A surface that mixes exposed hydrophobic side chains with arginines and lysines poses a double problem: a binder has to cover the nonpolar atoms while leaving the charges either paired or in water. The target here, a bacterial HTH merR-type domain-containing protein, presented such a surface, mostly on helices, to a 66-residue helical minibinder. Every structure described was a prediction, and every outcome was inferred from those predictions without any measurement.

Target sequence: MAPEQEAEQLITIGEVARMLDVTTRTLRYWEEMGVIEASHRSEGGNRLYTPYMVRRMRFIIKLKELGLTIKEMQDLGAAYGDAKKTENMIPRLVEILDSHINKVDEKMANLASLRKDIVDYRHRMIEKFNFSKK

Starting binder sequence: SEESPEELMKRIEELKKQLEDIGNKEGKDEYLFMEVLAGMGSNDEEKKEVYQDFISVFEALLAKSQ

In silico complex, binder last:
């Protein structure tokens, strides 16, 4: 189990939302989608989080900033959640990052091809009209 | 607070060693997570924030284990 000893201070969903600069609706959605662990509940039914859970949510925010999809975040959560071990999600994270790198490489190649087409067309127009740019 | 990321990491390595010496198992996992988060940081300030947070984590783990 994660180090819950500093977690004697439980944090309300409202406080977590403010800390992470997200809405409470986003936090509930992430829980519903299995991106984050289910929250603890107070006697009054309010969602409560440990500092450990907040650190994991900060990780989720960074993944979102890197462009990971909900499905990809679900996959990482599943790998992590079974044993609650960071090392278990590393292989899957690397696979996801490799996929994103490949997609970026494809876009770079497409842009390079487009640039070449524009350069070639520009060159042909200059030659055809015997024009020299100053 | 005014420590460089390198100085903060030295403190972290010392805490990690102490945790290993007393047989704490949680420290290895938290250290790995720290490295993941720090690696995602865009600049030194973000790295420092991660390291500072985890110094608190490691200190708490050490106190719990004693």
């Amino acid at each position: 189990m994660a180090p819950e000893q500093e977690a004697e201070q439980l944090i309300t969903i409202g406080e977590v939302a403010r800390m992470l600069d997200v809405t409470t609706r986003t936090l509930r959605y992430w829980e519903e989608m299995g991106v984050i662990e289910a929250s603890h509940r107070s006697e009054g039914g309010n969602r409560l989080y440990t500092p450990y859970m907040v650190r994991r949510m900060r990780f989720i925010i960074k993944l979102k900033e890197l462009g990971l999809t909900i499905k990809e975040m679900q996959d990482l959560g599943a790998a992590y959640g079974d044993a609650k071990k960071t090392e278990n999600m590393i292989p899957r994270l690397v696979e996801i990052l490799d996929s994103h790198i490949n997609k970026v490489d494809e876009k770079m190649a497409n842009l390079a091809s487009l640039r070449k087409d524009i350069v070639d067309y520009r060159h042909r127009m200059i030659e055809k009209f015997n024009f020299s740019k100053k | 607070s005014e420590e460089s990321p390198e100085e903060l990491m030295k403190r972290i390595e010392e805490l990690k060693k102490q945790l290993e010496d007393i047989g704490n198992k949680e420290g290895k996992d938290e250290y790995l997570f720290m490295e993941v988060l720090a690696g995602m940081g865009s600049n030194d300030e973000e790295k420092k924030e991660v390291y500072q947070d985890f110094i608190s984590v490691f200190e708490a783990l050490l106190a719990k284990s004693q």

Helix 2 of the binder lay across the target's F59 and T86, while helix 3 reached the target's R55 and K62. Each trial was compared with the baseline, meaning the best design up to that point.

Trial 1 made the edit F33A in helix 2, where the phenylalanine had rested against the target's R55, R56, F59 and T86. The variant was inferior by the score and had no reliable placement on the target. Cutting the ring back to a methyl group probably left a gap in the middle of the interface.

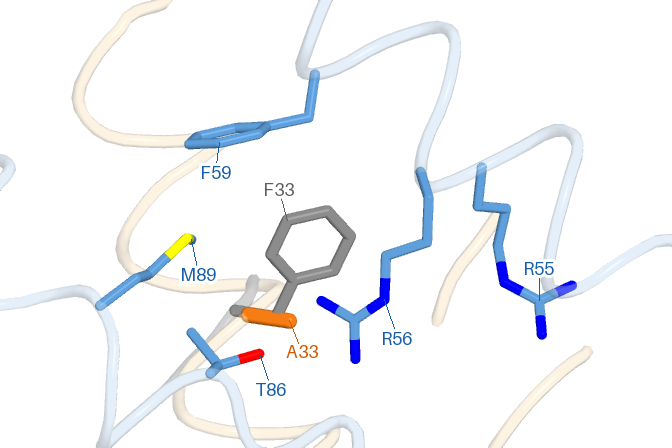
F33A is shown with the old side chain in gray, the new one in orange, and target residues R55, R56, F59, T86 and M89 in blue. Dashes in these pictures mark polar contacts in a single prediction; the text goes by what most predictions agree on, which may be fewer bonds.

Trial 2 combined E26D and E30D in helix 2 with E46L in helix 3. E26 had grazed the target's M1, while E30 and E46 had formed salt bridges with its R56 and K62, respectively. By the score, the combination was inferior, and its binding geometry was uncertain. Aspartate reaches less far than glutamate and leucine has no charge, so both bridges may have suffered.

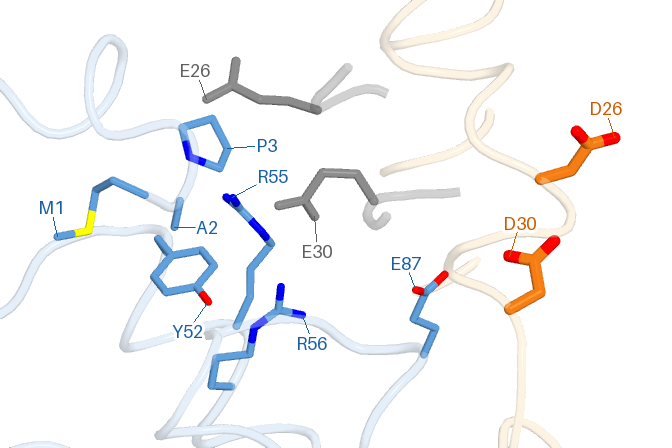
E30D and E26D are overlaid on the earlier design's pose, near target residues including M1, R55 and R56.

In trial 3, F33I replaced the ring that touched the target's R55, R56, F59 and T86 with a branched aliphatic group. This proved inferior by the score, with no dependable pose. Taken with the alanine result, it suggested that hydrophobicity alone was insufficient and that the ring's size or flatness mattered.

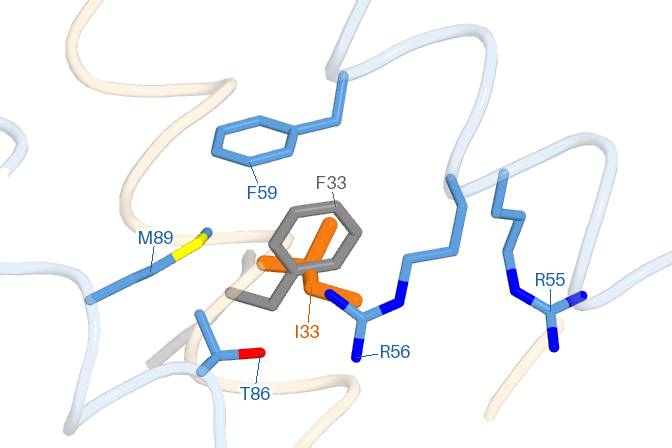
F33I is shown among target residues R55, R56, F59, T86 and M89.

Trial 4 introduced E26F, E30K and L32H along helix 2. E26 had brushed the target's M1, E30 had paired with its R56, and L32 had leaned on its T86 and E87. The result was inferior by the score and could not be placed with confidence. Lysine may have repelled R56, and histidine may have packed less well than leucine, but the effects were not separable.

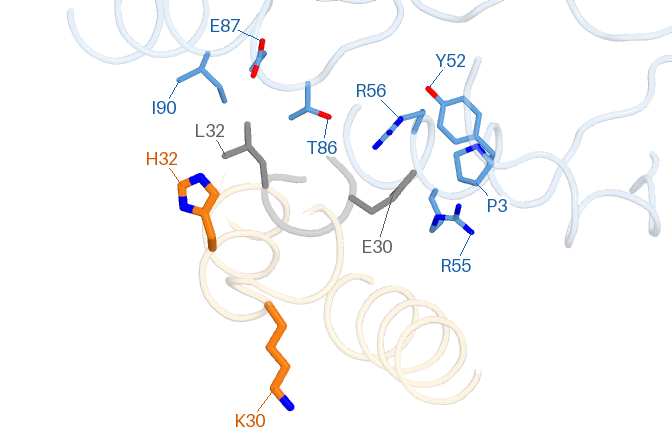
L32H and E30K are superimposed on the earlier pose, beside target residues including R56, T86 and E87.

Trial 5 joined F33Y and M40Y in helix 2 to K64Q in helix 3. F33 had met the target's R55, R56, F59 and T86, and M40 its F59, K62 and L63, whereas K64 had no lasting contact. The baseline remained superior by the score. The variant lacked a settled pose, perhaps because one or both tyrosines added bulk and a hydroxyl where neither could be accommodated.

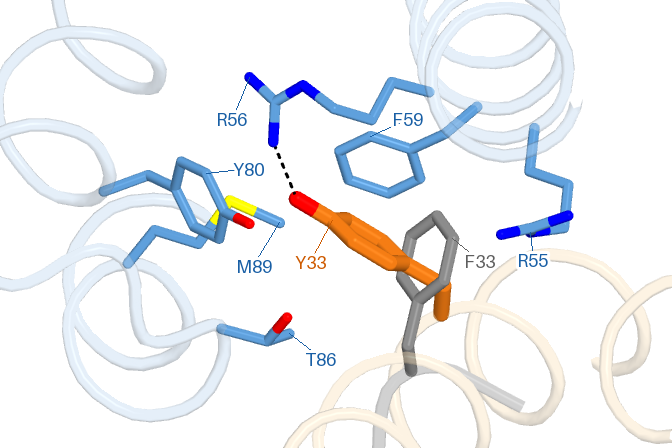
F33Y is shown with target residues including R55, R56, F59 and T86.

Trial 6 tested F54W in helix 3, enlarging a ring that lay against the target's R55. The tryptophan variant was inferior by the score, and no trustworthy contacts emerged. Although either ring can stack on arginine, the larger indole may not have fitted this space.

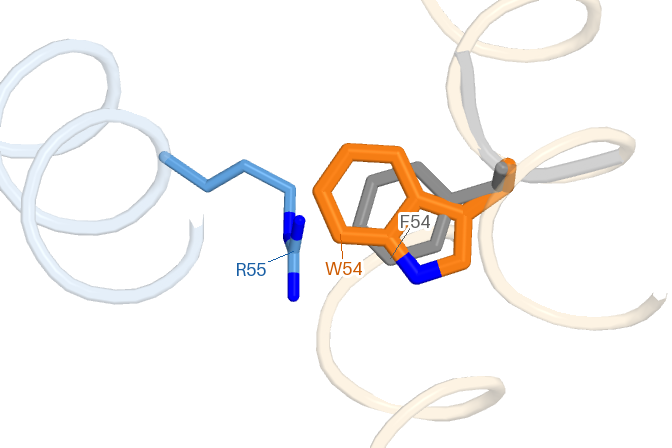
F54W is laid onto the earlier pose next to the target's R55.

In trial 7, K25E reversed a charge in helix 2, at a position with no persistent target contact. The edit was superior by the score and entered the baseline. E25 found no steady partner either, so direct contacts did not explain the gain. A more negative binder may have better complemented a site rich in arginine and lysine.

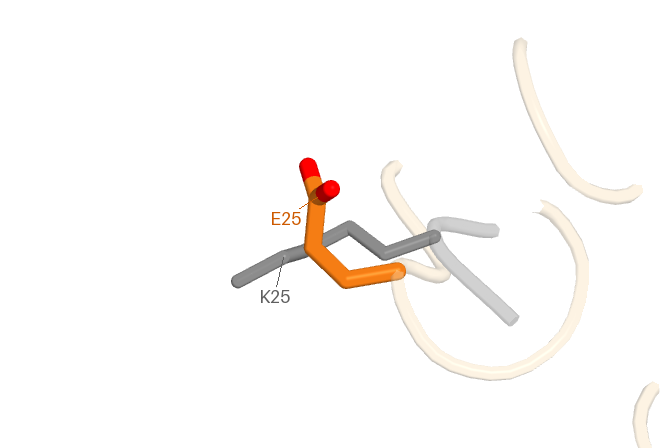
K25E is shown with no target residue near enough to draw.

Trial 8 brought together M40L in helix 2, S42T in the following loop and V57A in helix 3. M40 had touched the target's F59, K62 and L63, V57 had touched its R55, and S42 had no regular partner. Superior by the score, this variant became the baseline with all three edits. L40 lay against F59 and K62, T42 still made no steady contact, and A57 only skimmed R55, which the binder's D53 now touched. Leucine may have offered a less flexible hydrophobic surface, or alanine may have made room around R55, but no edit could be credited alone.

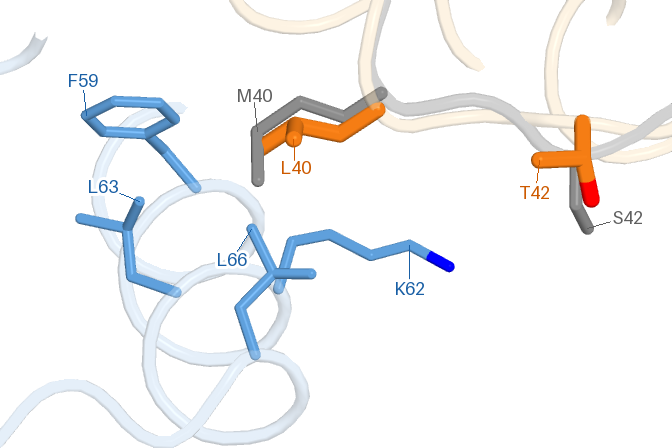
M40L and S42T are shown with target residues F59, K62, L63 and L66.

Trial 9 applied L32D and F33Y in helix 2 and E49I in helix 3. In the baseline, L32 covered the target's T86, E87 and I90, F33 met its R56, F59 and T86, and E49 just reached its R58. By the score the variant was far inferior, and its placement was unresolved. An aspartate beside acidic E87 and nonpolar I90 was a plausible liability, although the other edits could have contributed.

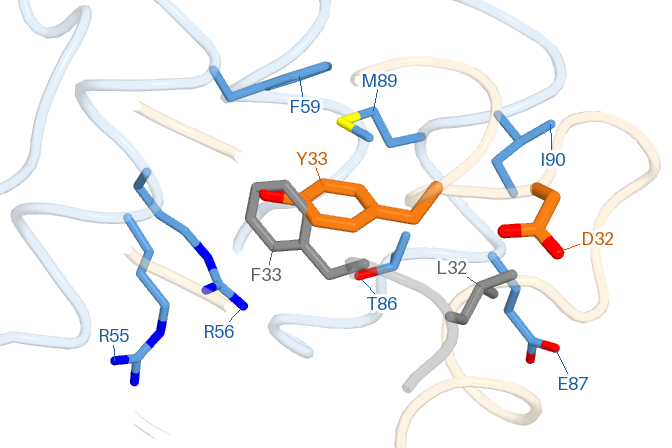
F33Y and L32D are overlaid on the earlier pose, among target residues including F59, T86, E87 and I90.

Trial 10 made the edit F54L, exchanging the ring beside the target's R55 for an aliphatic side chain. The design came out far inferior by the score, without a reliable pose. Leucine probably could not reproduce the flat face that phenylalanine offered to the arginine.

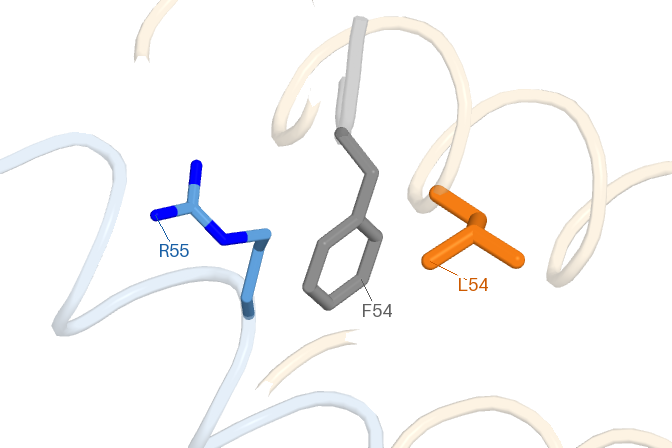
F54L is shown beside the target's R55.

In trial 11, M34V altered a helix 2 residue that had no sustained contact with the target. The variant was far inferior by the score and had no well-defined position on the site. Target contacts offered no explanation, but valine, being beta-branched and a poorer helix former, may have disturbed the binder's own structure.

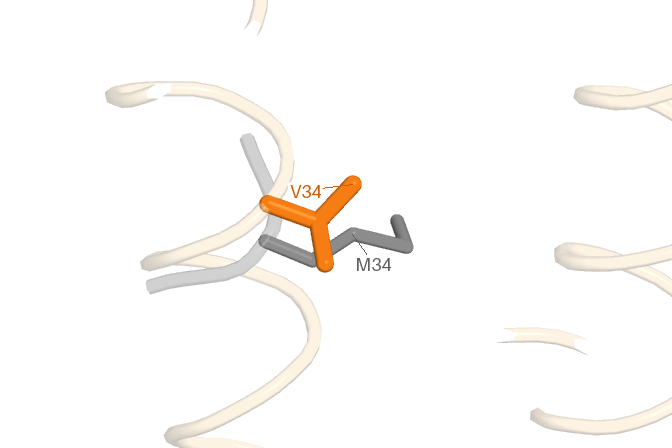
M34V is shown without target residues, none being close enough to draw.

Trial 12 used F54Q to put a polar amide where the ring met the target's R55. The baseline was far superior by the score, and the variant's pose was uncertain. With tryptophan and leucine also disfavored, the position appeared to need phenylalanine's particular size and shape, possibly for packing within the binder as well.

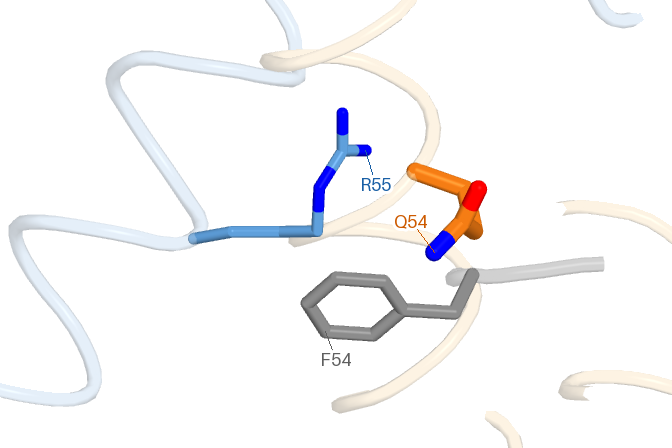
F54Q is superimposed on the earlier pose alongside the target's R55.

Trial 13 tested L40H, at a leucine that rested on the target's F59 and K62. Histidine was far inferior by the score and yielded no credible arrangement of the complex. Its polar ring probably suited F59 and the hydrocarbon stem of K62 less well than leucine or methionine had.

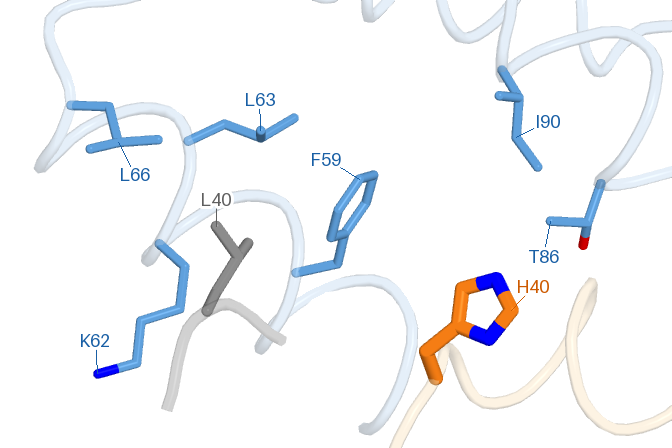
L40H is laid onto the earlier pose, near target residues including F59, K62, L63 and L66.

Trial 14 combined D29E and V36W in helix 2 with A57I in helix 3. D29 had touched the target's K85 and T86, hydrogen bonding to both the backbone and side chain of T86. V36 had sat against the target's F59 and I90, and A57 had grazed its R55. The set was far inferior by the score, leaving no dependable contacts to inspect. A longer acid could have misaligned the hydrogen bonds, and either larger hydrophobic group could have crowded the interface.

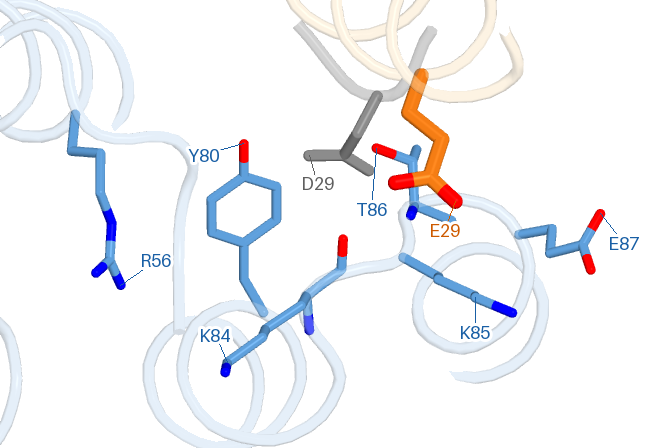
D29E is shown with target residues including R56, K85 and T86.

In trial 15, G41A added a methyl group just after helix 2, at a loop residue with no stable target contact. This was superior by the score and was carried forward. A41 had no steady target partner either, but the binder's E30 gained a salt bridge with the target's R55. Alanine restricts the backbone more than glycine does and may have steadied the end of the helix.

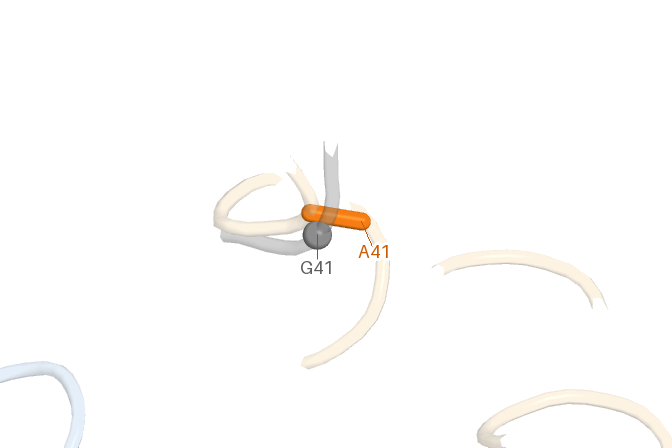
G41A is shown with no target residue within drawing distance.

Trial 16 made the edit M34V on the baseline that now held A41, where M34 still lacked a consistent target contact. The variant was inferior by the score and was set aside. V34 made no steady contact, while the binder's L32 lost its packing on the target's E87 and I90, and F33 lost that on T86. These indirect losses suggested that methionine helped to position helix 2.

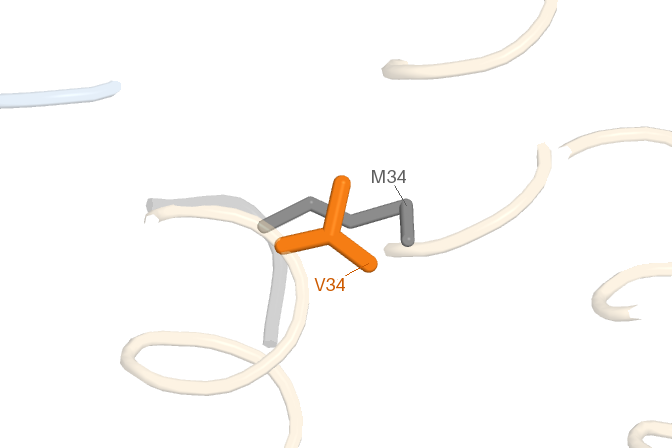
M34V is shown with no target residue close enough to include.

The best design overall came from trial 15 and carried K25E, M40L, G41A, S42T and V57A. It was far superior to the start by the score, and its interface was predicted with confidence.

Final binder sequence: SEESPEELMKRIEELKKQLEDIGNEEGKDEYLFMEVLAGLATNDEEKKEVYQDFISAFEALLAKSQ

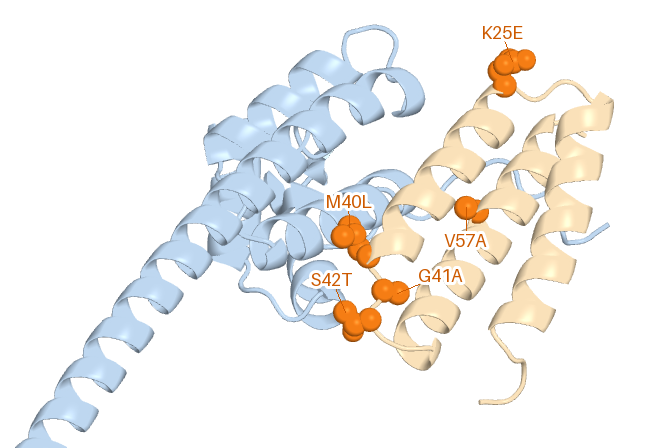
The whole final complex is shown with the target in pale blue, the binder in pale orange, and side chains that differ from the start as orange spheres.

For this target, the predictions favored a hydrophobic stripe on helix 2, made of L32, F33, V36, L37 and L40, covering the target's F59 and neighbors such as L66, T86 and I90. Among the residues tried, they preferred phenylalanine at binder position 33, an aliphatic side chain at 40, and phenylalanine at 54 against the target's R55. Acidic binder residues bordered the stripe and paired with target charges: D29 with R56, E30 with R55 and R56, E46 with K62, and D53 with R58. D29 also hydrogen bonded to the target's T86.

Away from the contacts, the predictions favored glutamate at 25, methionine at 34 and alanine at 41. They argued against replacing either interface phenylalanine, putting histidine at 40 or putting valine at 34. Less certainly, because those edits came in groups, they also disfavored enlarging the stripe's side chains, making position 32 polar, or altering the acids that faced the target's positive charges.